# Recognition of a Leptotrichia protein by a nanobody

The target is a putative TIGR02646 family protein from Leptotrichia, or possibly one domain of it.

Target sequence: MITEIFLTSCSDENTCGHWKQSDWDNKLFINPVEENPEEYFSYSIRTGKIIPKEEIGLKYEKAIKTIEILNLNENKLCEYRKKYINQIINSIRNFKNDDEKIEIINYFDELPTLKKFLIGNIKIL

Starting nanobody, numbered sequentially along the chain: QVQLVESGGGLVQAGGSLRLSCAASGSVSSIKSMGWYRQAPGKQRDFLAVILRSGRAIYADSVKGRFTISRDNAKNTAYLQMNSLKVEDTAVYYCAAKSPRDPYGLYWGQGTQVTVSS

Computed backbone of the complex, before any changes:
């Protein structure tokens, strides 16, 4: 959820504490208290990248700026998401029933926002 | 609404075996799956295995071949047979069950300690 996307970036060294005042722009930065990250972000299953959900407009620009400021696609983060995605795909590949796949996926309790995205895209897994 | 109680933990020598049990009570007719996790001190909780009501099971790579999950649907109980135990298997082991009311929620047990000595 909000914690997953924003705190994962902050735990990546000490950069979060110093950018907050100079990088906050109420128009271009997603406020996790007031806004739902799921409206702004999607994922690349193949690469583990966080990508904008919209293709143009204010939501797109806010998503791009947030990804840039928080460095959400740093190599270690993308590899972590890829590993998580691959663990889930490998666990469900031998099941035909989407309900059984979703039941299994719910036992993976890391990266809950990414997990929710995968469940919502169960047909292409 | 559902309570999960783990048992069977303890101290065992490396190479040994233990069988954990997880008894479910309360609104148990809603339970479709049960699973096992573990958490070592200072580490994140790790998924180990899940078993569906049908008896089909999935294992994490780290325990595949050594651990076997099973269930007795009449008793609403899941078991984790742990063989060829290693010191690295030392952790608190938690049972979990999927809540039908929350697609992302699990019921959790209190945990049982497993300590593997060398």
């Amino acid at each position: 959820m909000i914690t997953e996307i924003f705190l994962t970036s902050c735990s990546d060294e000490n950069t979060c504490g110093h950018w907050k005042q100079s990088d906050w722009d109420n128009k271009l930065f997603i406020n996790p208290v007031e806004e739902n990250p799921e409206e702004y972000f999607s994922y690349s299953i193949r690469t583990g990248k966080i990508i904008p959900k919209e293709e143009i407009g204010l939501k797109y620009e806010k998503a791009i700026k947030t990804i840039e400021i928080l460095n959400l696609n740093e190599n270690k983060l993308c590899e972590y998401r890829k590993k998580y995605i691959n663990q889930i795909i490998n666990s469900i590949r031998n099941f035909k029933n989407d309900d059984e796949k979703i039941e299994i996926i719910n036992y993976f309790d890391e990266l809950p926002t990414l997990k929710k995205f995968l469940i919502g895209n169960i047909k292409i897994l | 609404q559902v309570q999960l109680v783990e048992s069977g933990g303890g101290l065992v020598q490396a190479g040994g075996s233990l069988r954990l049990s997880c008894a479910a009570s309360g609104s148990v007719s809603s339970i479709k799956s049960m699973g096992w996790y573990r958490q070592a001190p200072g580490k994140q909780r790790d998924f180990l295995a899940v078993i569906l009501r049908s008896g089909r099971a999935i294992y994490a790579d780290s325990v595949k071949g050594r651990f076997t999950i099973s269930r007795d649907n009449a008793k609403n109980t899941a078991y984790l047979q742990m063989n060829s135990l290693k010191v690295e298997d030392t952790a608190v082991y938690y049972c979990a069950a999927k809540s039908p009311r929350d697609p992302y929620g699990l019921y959790w047990g209190q945990g049982t300690q497993v300590t593997v000595s060398s």

All structures and all effects on binding described here are computed, not measured.

## 1. Candidate V50W

The binder's Val50, in CDR2, packs against the target's Ile104 and Tyr107. Per the model, V50W probably impairs recognition of the target. No reliable pose emerges, perhaps because the indole overfills a space suited to valine.

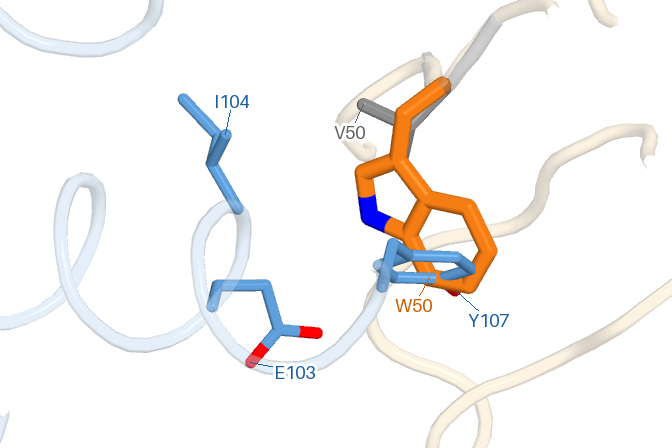
V50W overlaid on the earlier pose near target Glu103, Ile104 and Tyr107, with the old side chain gray, the new one orange and target residues blue. The close-ups each come from a single predicted structure, whose polar contacts are dashed; only those that persist from model to model count as bonds in the text.

## 2. Candidate I58L

Ile58, in the binder's CDR2, rests on target Ser91, Phe95 and Ile104. For the I58L variant, predicted binding deteriorates. The pose becomes uncertain. Since the two residues are isomers, this patch seems sensitive to where the side chain branches.

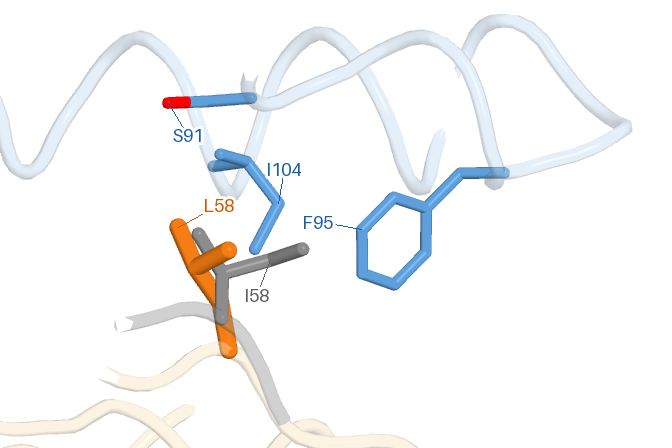
I58L beside target Ser91, Phe95 and Ile104.

## 3. Candidate S33N

In CDR1, the binder's Ser33 packs against and hydrogen-bonds to target Glu103 and Tyr107, and its backbone also bonds to Tyr107. S33N is predicted to weaken binding. The complex is poorly defined, and the longer amide may be unable to reproduce serine's bonding geometry.

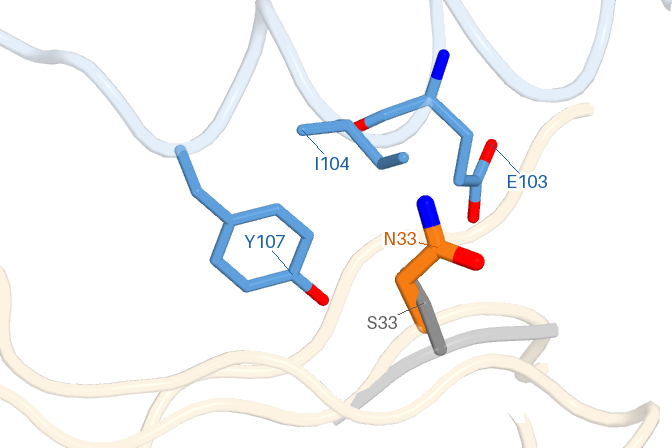
S33N overlaid on the earlier pose near target Glu103, Ile104 and Tyr107.

## 4. Candidate Y104F

The binder's Tyr104, in CDR3, lies against target Lys116 and Ile119. Variant Y104F has lower predicted affinity than the incumbent, the best design so far. It yields no dependable pose. The deleted hydroxyl has no evident bonding partner on the target, so the contacts leave this unexplained.

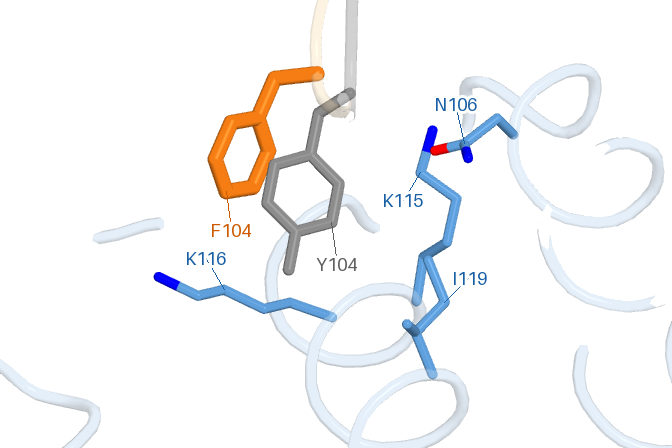
Y104F overlaid on the earlier pose near target Asn106, Lys115, Lys116 and Ile119.

## 5. Candidate L52H

Leu52, in the binder's CDR2, packs on target Glu100 and Glu103. If L52H is made, the binder is expected to bind worse. Its placement becomes uncertain. Leucine probably covers the glutamates' hydrocarbon stems in a way that a flat, polar ring cannot.

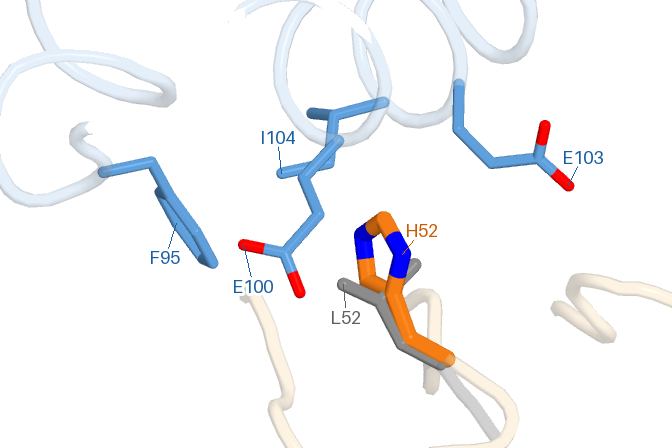
L52H overlaid on the earlier pose near target Phe95, Glu100, Glu103 and Ile104.

## 6. Candidate L52N

Here an amide of roughly leucine's shape replaces the same binder residue against target Glu100 and Glu103. Modelled binding after L52N is weaker. No clear pose results, suggesting that the site favors an aliphatic surface despite the nearby charges.

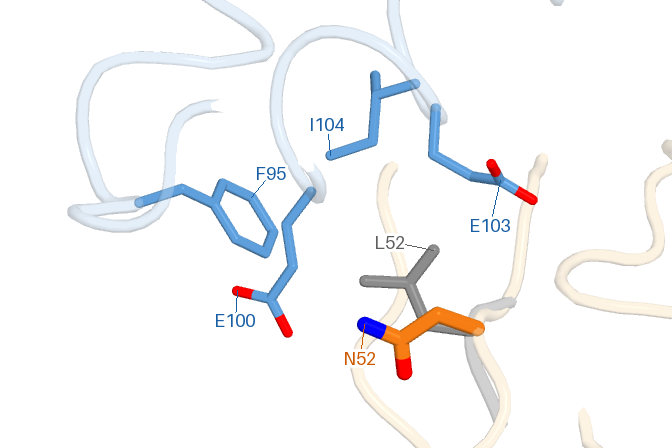
L52N overlaid on the earlier pose near target Phe95, Glu100, Glu103 and Ile104.

## 7. Candidate S33A

This mutation removes the binder's Ser33 hydroxyl from beside target Glu103 and Tyr107. Per the model, S33A probably impairs recognition. The docking is unreliable. Alanine should fit easily, so lost hydrogen bonding is the likely cause.

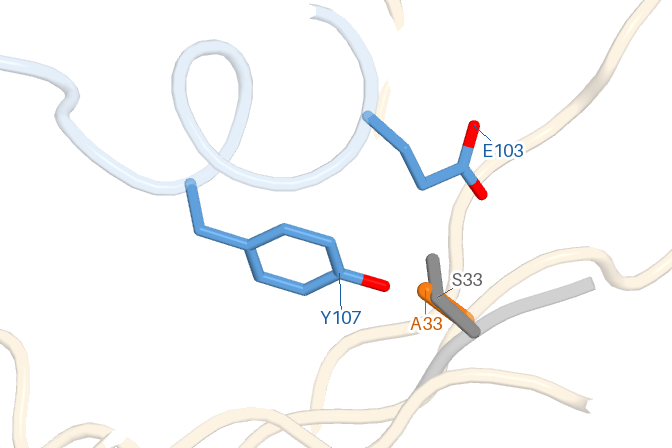
S33A overlaid on the earlier pose near target Glu103 and Tyr107.

## 8. Candidate S33H

Histidine puts a larger hydrogen-bonding group where the binder's Ser33 meets target Glu103 and Tyr107. For the S33H variant, computed binding deteriorates. The pose is again unresolved. Taken with asparagine and alanine, this suggests that the position needs both small size and a hydroxyl.

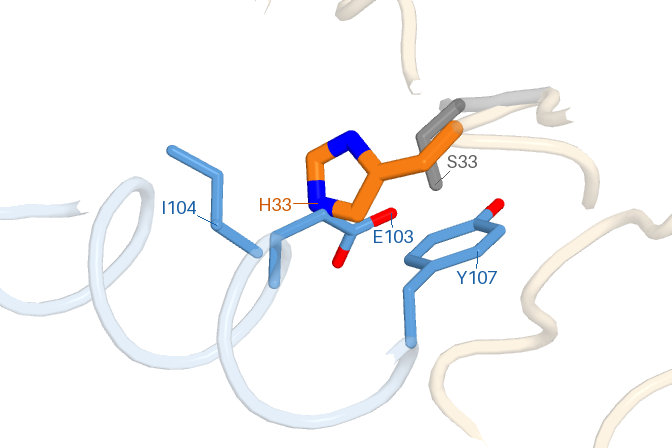
S33H overlaid on the earlier pose near target Glu103, Ile104 and Tyr107.

## 9. Candidate A57S

The binder's Ala57, in CDR2, has no persistent contact with the target. A57S is predicted to strengthen binding, and this candidate becomes the incumbent. Serine makes no lasting contact either, so the interface does not explain the gain. It might steady the neighboring binder residues Arg56 and Ile58, which do touch the target.

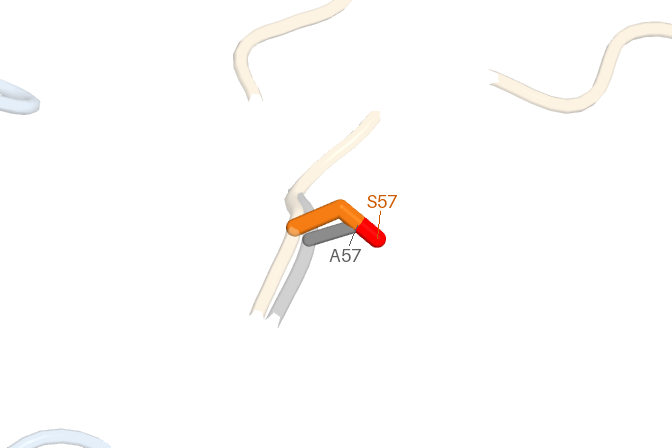
A57S, with no target residue close enough to draw.

## 10. Candidate S33N with Ser57 present

Asparagine again replaces the binder's Ser33, the hydrogen-bonding partner of target Glu103 and Tyr107. This variant's predicted affinity is far below the new incumbent's. No trustworthy pose forms, so Ser57 apparently does not relax the need for serine here.

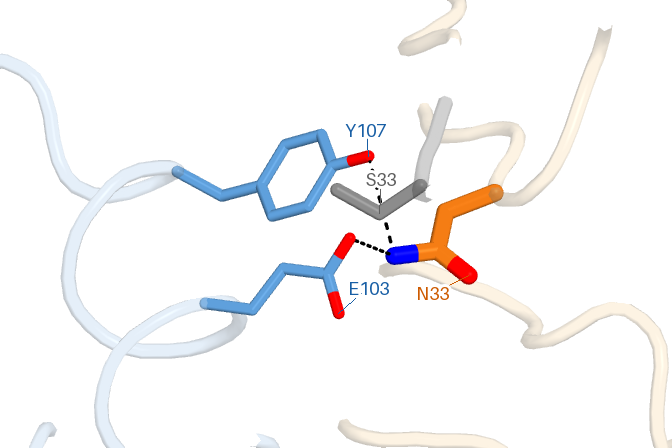
S33N beside target Glu103 and Tyr107.

## 11. Candidate S54V

Ser54, in the binder's CDR2, only grazes target Glu100. If S54V is made, the binder is expected to bind much worse. The pose is indeterminate. So faint a contact cannot account for this, though valine's branching next to the backbone might strain the loop.

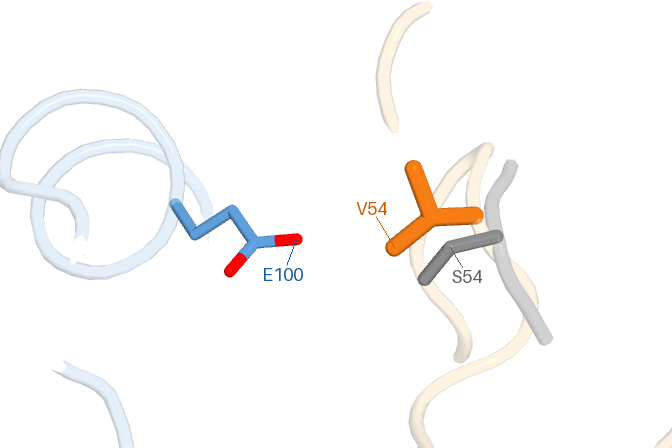
S54V overlaid on the earlier pose near target Glu100.

## 12. Candidate K98R

The binder's Lys98, in CDR3, packs on target Glu103 and Asn106, while its backbone hydrogen-bonds to Tyr107. Predicted binding after K98R is stronger, and the mutation joins A57S in the incumbent. Arginine keeps the Asn106 packing and the backbone bond, and forms a salt bridge with Glu103. Its longer reach and broad guanidinium group probably engage the carboxylate better than lysine does.

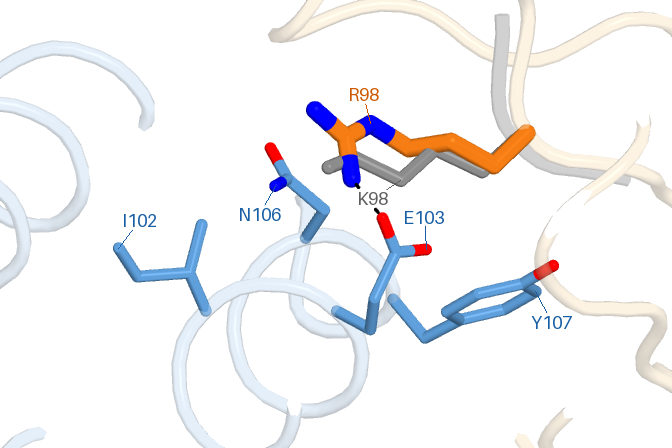
K98R beside target Ile102, Glu103, Asn106 and Tyr107.

## 13. Candidate G35Y

Gly35, in the binder's CDR1, makes marginal contact with target Tyr107. Per the model, G35Y probably impairs recognition severely. No credible pose remains. The absence of a side chain here likely leaves room for the target's ring.

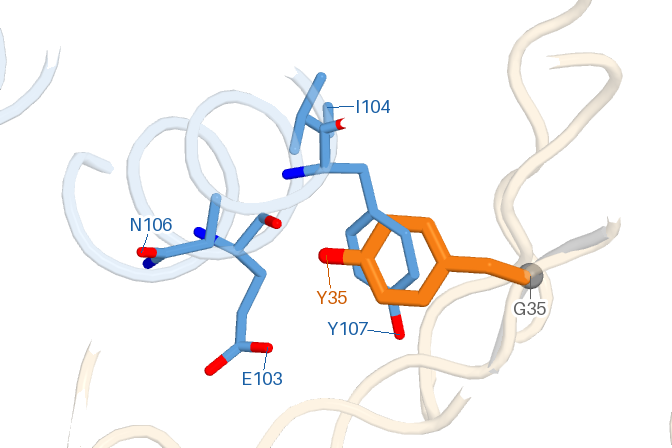
G35Y overlaid on the earlier pose near target Glu103, Ile104, Asn106 and Tyr107.

## 14. Candidate P103G

The backbone of the binder's Pro103, in CDR3, hydrogen-bonds to target Asn106. For the P103G variant, modelled binding persists essentially unchanged, and the incumbent stays. Glycine makes no steady contact, and binder Tyr104 no longer packs on target Lys116. Both lost interactions therefore appear dispensable.

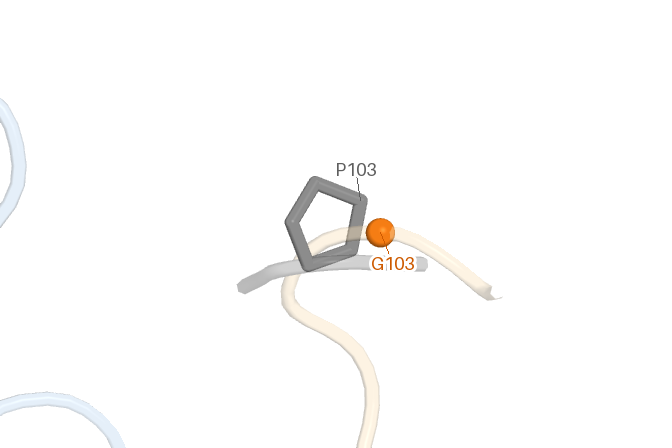
P103G, with no target residue close enough to draw.

## 15. Candidate L52F

In the incumbent, the binder's Leu52 packs on target Glu100 and Ile104. L52F is predicted to weaken binding greatly. The variant has no well-defined pose. With rings and an amide all faring worse, the site seems to need leucine's shape as well as its nonpolar character.

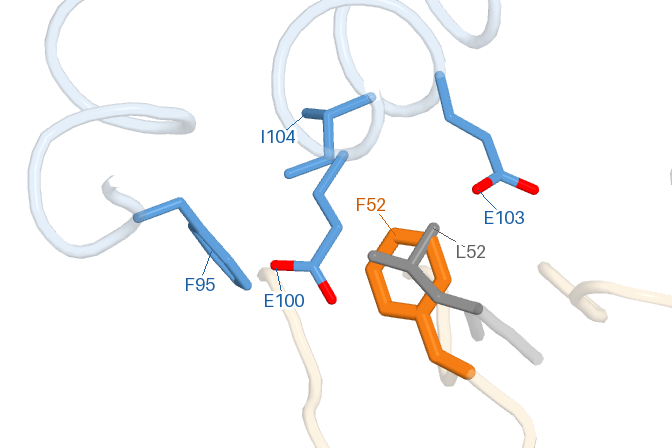
L52F beside target Phe95, Glu100, Glu103 and Ile104.

## 16. Candidate S54Y

Tyrosine replaces the binder's Ser54, which just brushes target Glu100. Variant S54Y has a predicted affinity similar to the incumbent's and is not carried forward. The ring finds no steady partner. Elsewhere, binder Ile58 gains packing on target Phe108, while the binder's Pro103 loses its bond to target Asn106 and its Tyr104 leaves target Lys116. Bulk alone thus seems unlikely to explain the result with valine.

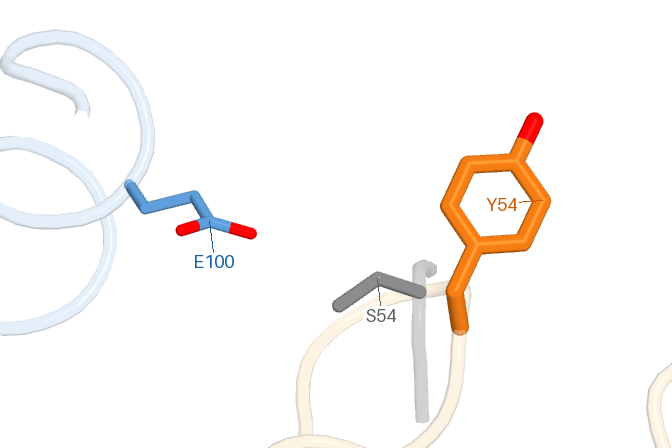
S54Y beside target Glu100.

## 17. Candidate Y104H

This mutation puts a smaller ring in place of binder Tyr104, which packs on target Lys116 and Ile119. If Y104H is made, the binder is expected to bind about equally well, so the incumbent stands. Histidine holds no steady contact, and binder Pro103 loses its bond to target Asn106. This packing seems optional. The contacts do not show why phenylalanine fared worse in the starting design.

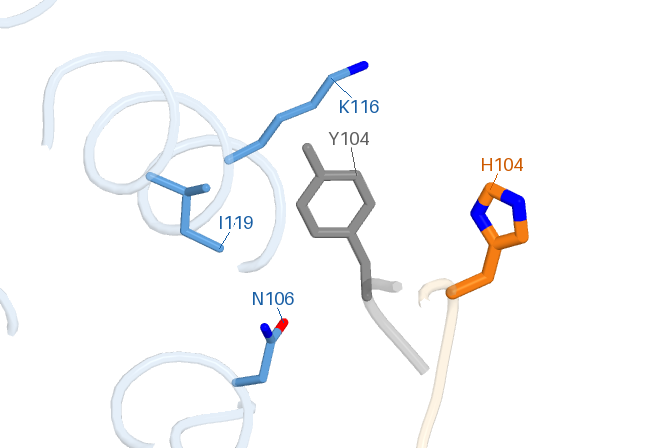
Y104H beside target Asn106, Lys116 and Ile119.

## 18. Candidate L106K

The binder's Leu106, in CDR3, packs on target Tyr107. Computed binding after L106K is stronger, and the mutation is retained. Lysine still packs on Tyr107, and adds a salt bridge to target Asp109 and a hydrogen bond to the backbone of target Asn106. Binder Ser33 also gains packing on target Glu103.

These gains apparently outweigh the like charge of nearby target Lys115 and several losses: the backbone bonds from binder Met34 and Pro103 to target Tyr107 and Asn106, respectively, and the packing of binder Tyr104 on target Lys116.

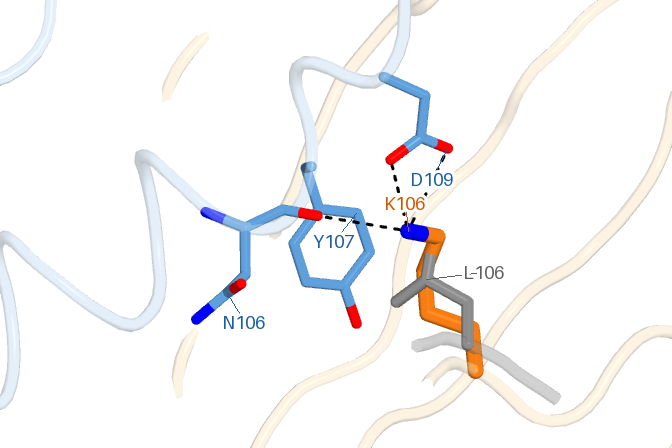
L106K beside target Asn106, Tyr107 and Asp109.

## The resulting design

The best design combines A57S, K98R and L106K. It is predicted to bind far better than the starting nanobody, with a confidently modelled interface.

Final sequence: QVQLVESGGGLVQAGGSLRLSCAASGSVSSIKSMGWYRQAPGKQRDFLAVILRSGRSIYADSVKGRFTISRDNAKNTAYLQMNSLKVEDTAVYYCAARSPRDPYGKYWGQGTQVTVSS

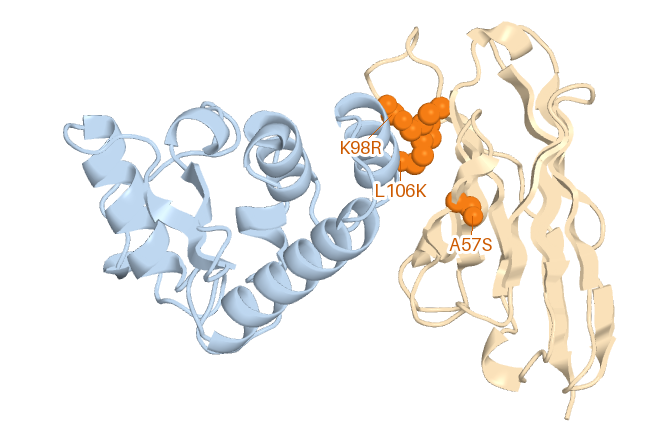
The final complex, with the target pale blue, the binder pale orange and the side chains that differ from the start as orange spheres.

## What this target wants from a binder

The modelled interface centers on the target helix bearing Glu100, Glu103, Ile104, Asn106 and Tyr107. The binder surrounds Tyr107 with Ser33, Val50, Arg98, Lys106 and the framework residues Tyr37 and Phe47. Here the predictions favor a small hydroxyl at binder position 33, a compact nonpolar side chain at 50 and glycine at 35. They also favor leucine at 52, against the helix, and isoleucine at 58, against target Ser91, Phe95 and Ile104.

Positive residues appear useful where they reach a target carboxylate. Binder Arg98 pairs with Glu103 and Lys106 with Asp109, while Arg56, never varied, pairs with Glu100. Serine is favored at binder position 57, for reasons that remain unclear.

The predictions argue against large rings at binder positions 35, 50 and 52, polar replacements for Leu52, replacement of Ser33 or Ile58, valine at 54 and phenylalanine at 104. Glycine at 103, histidine at 104 and tyrosine at 54 are each tolerated, but bring no expected gain.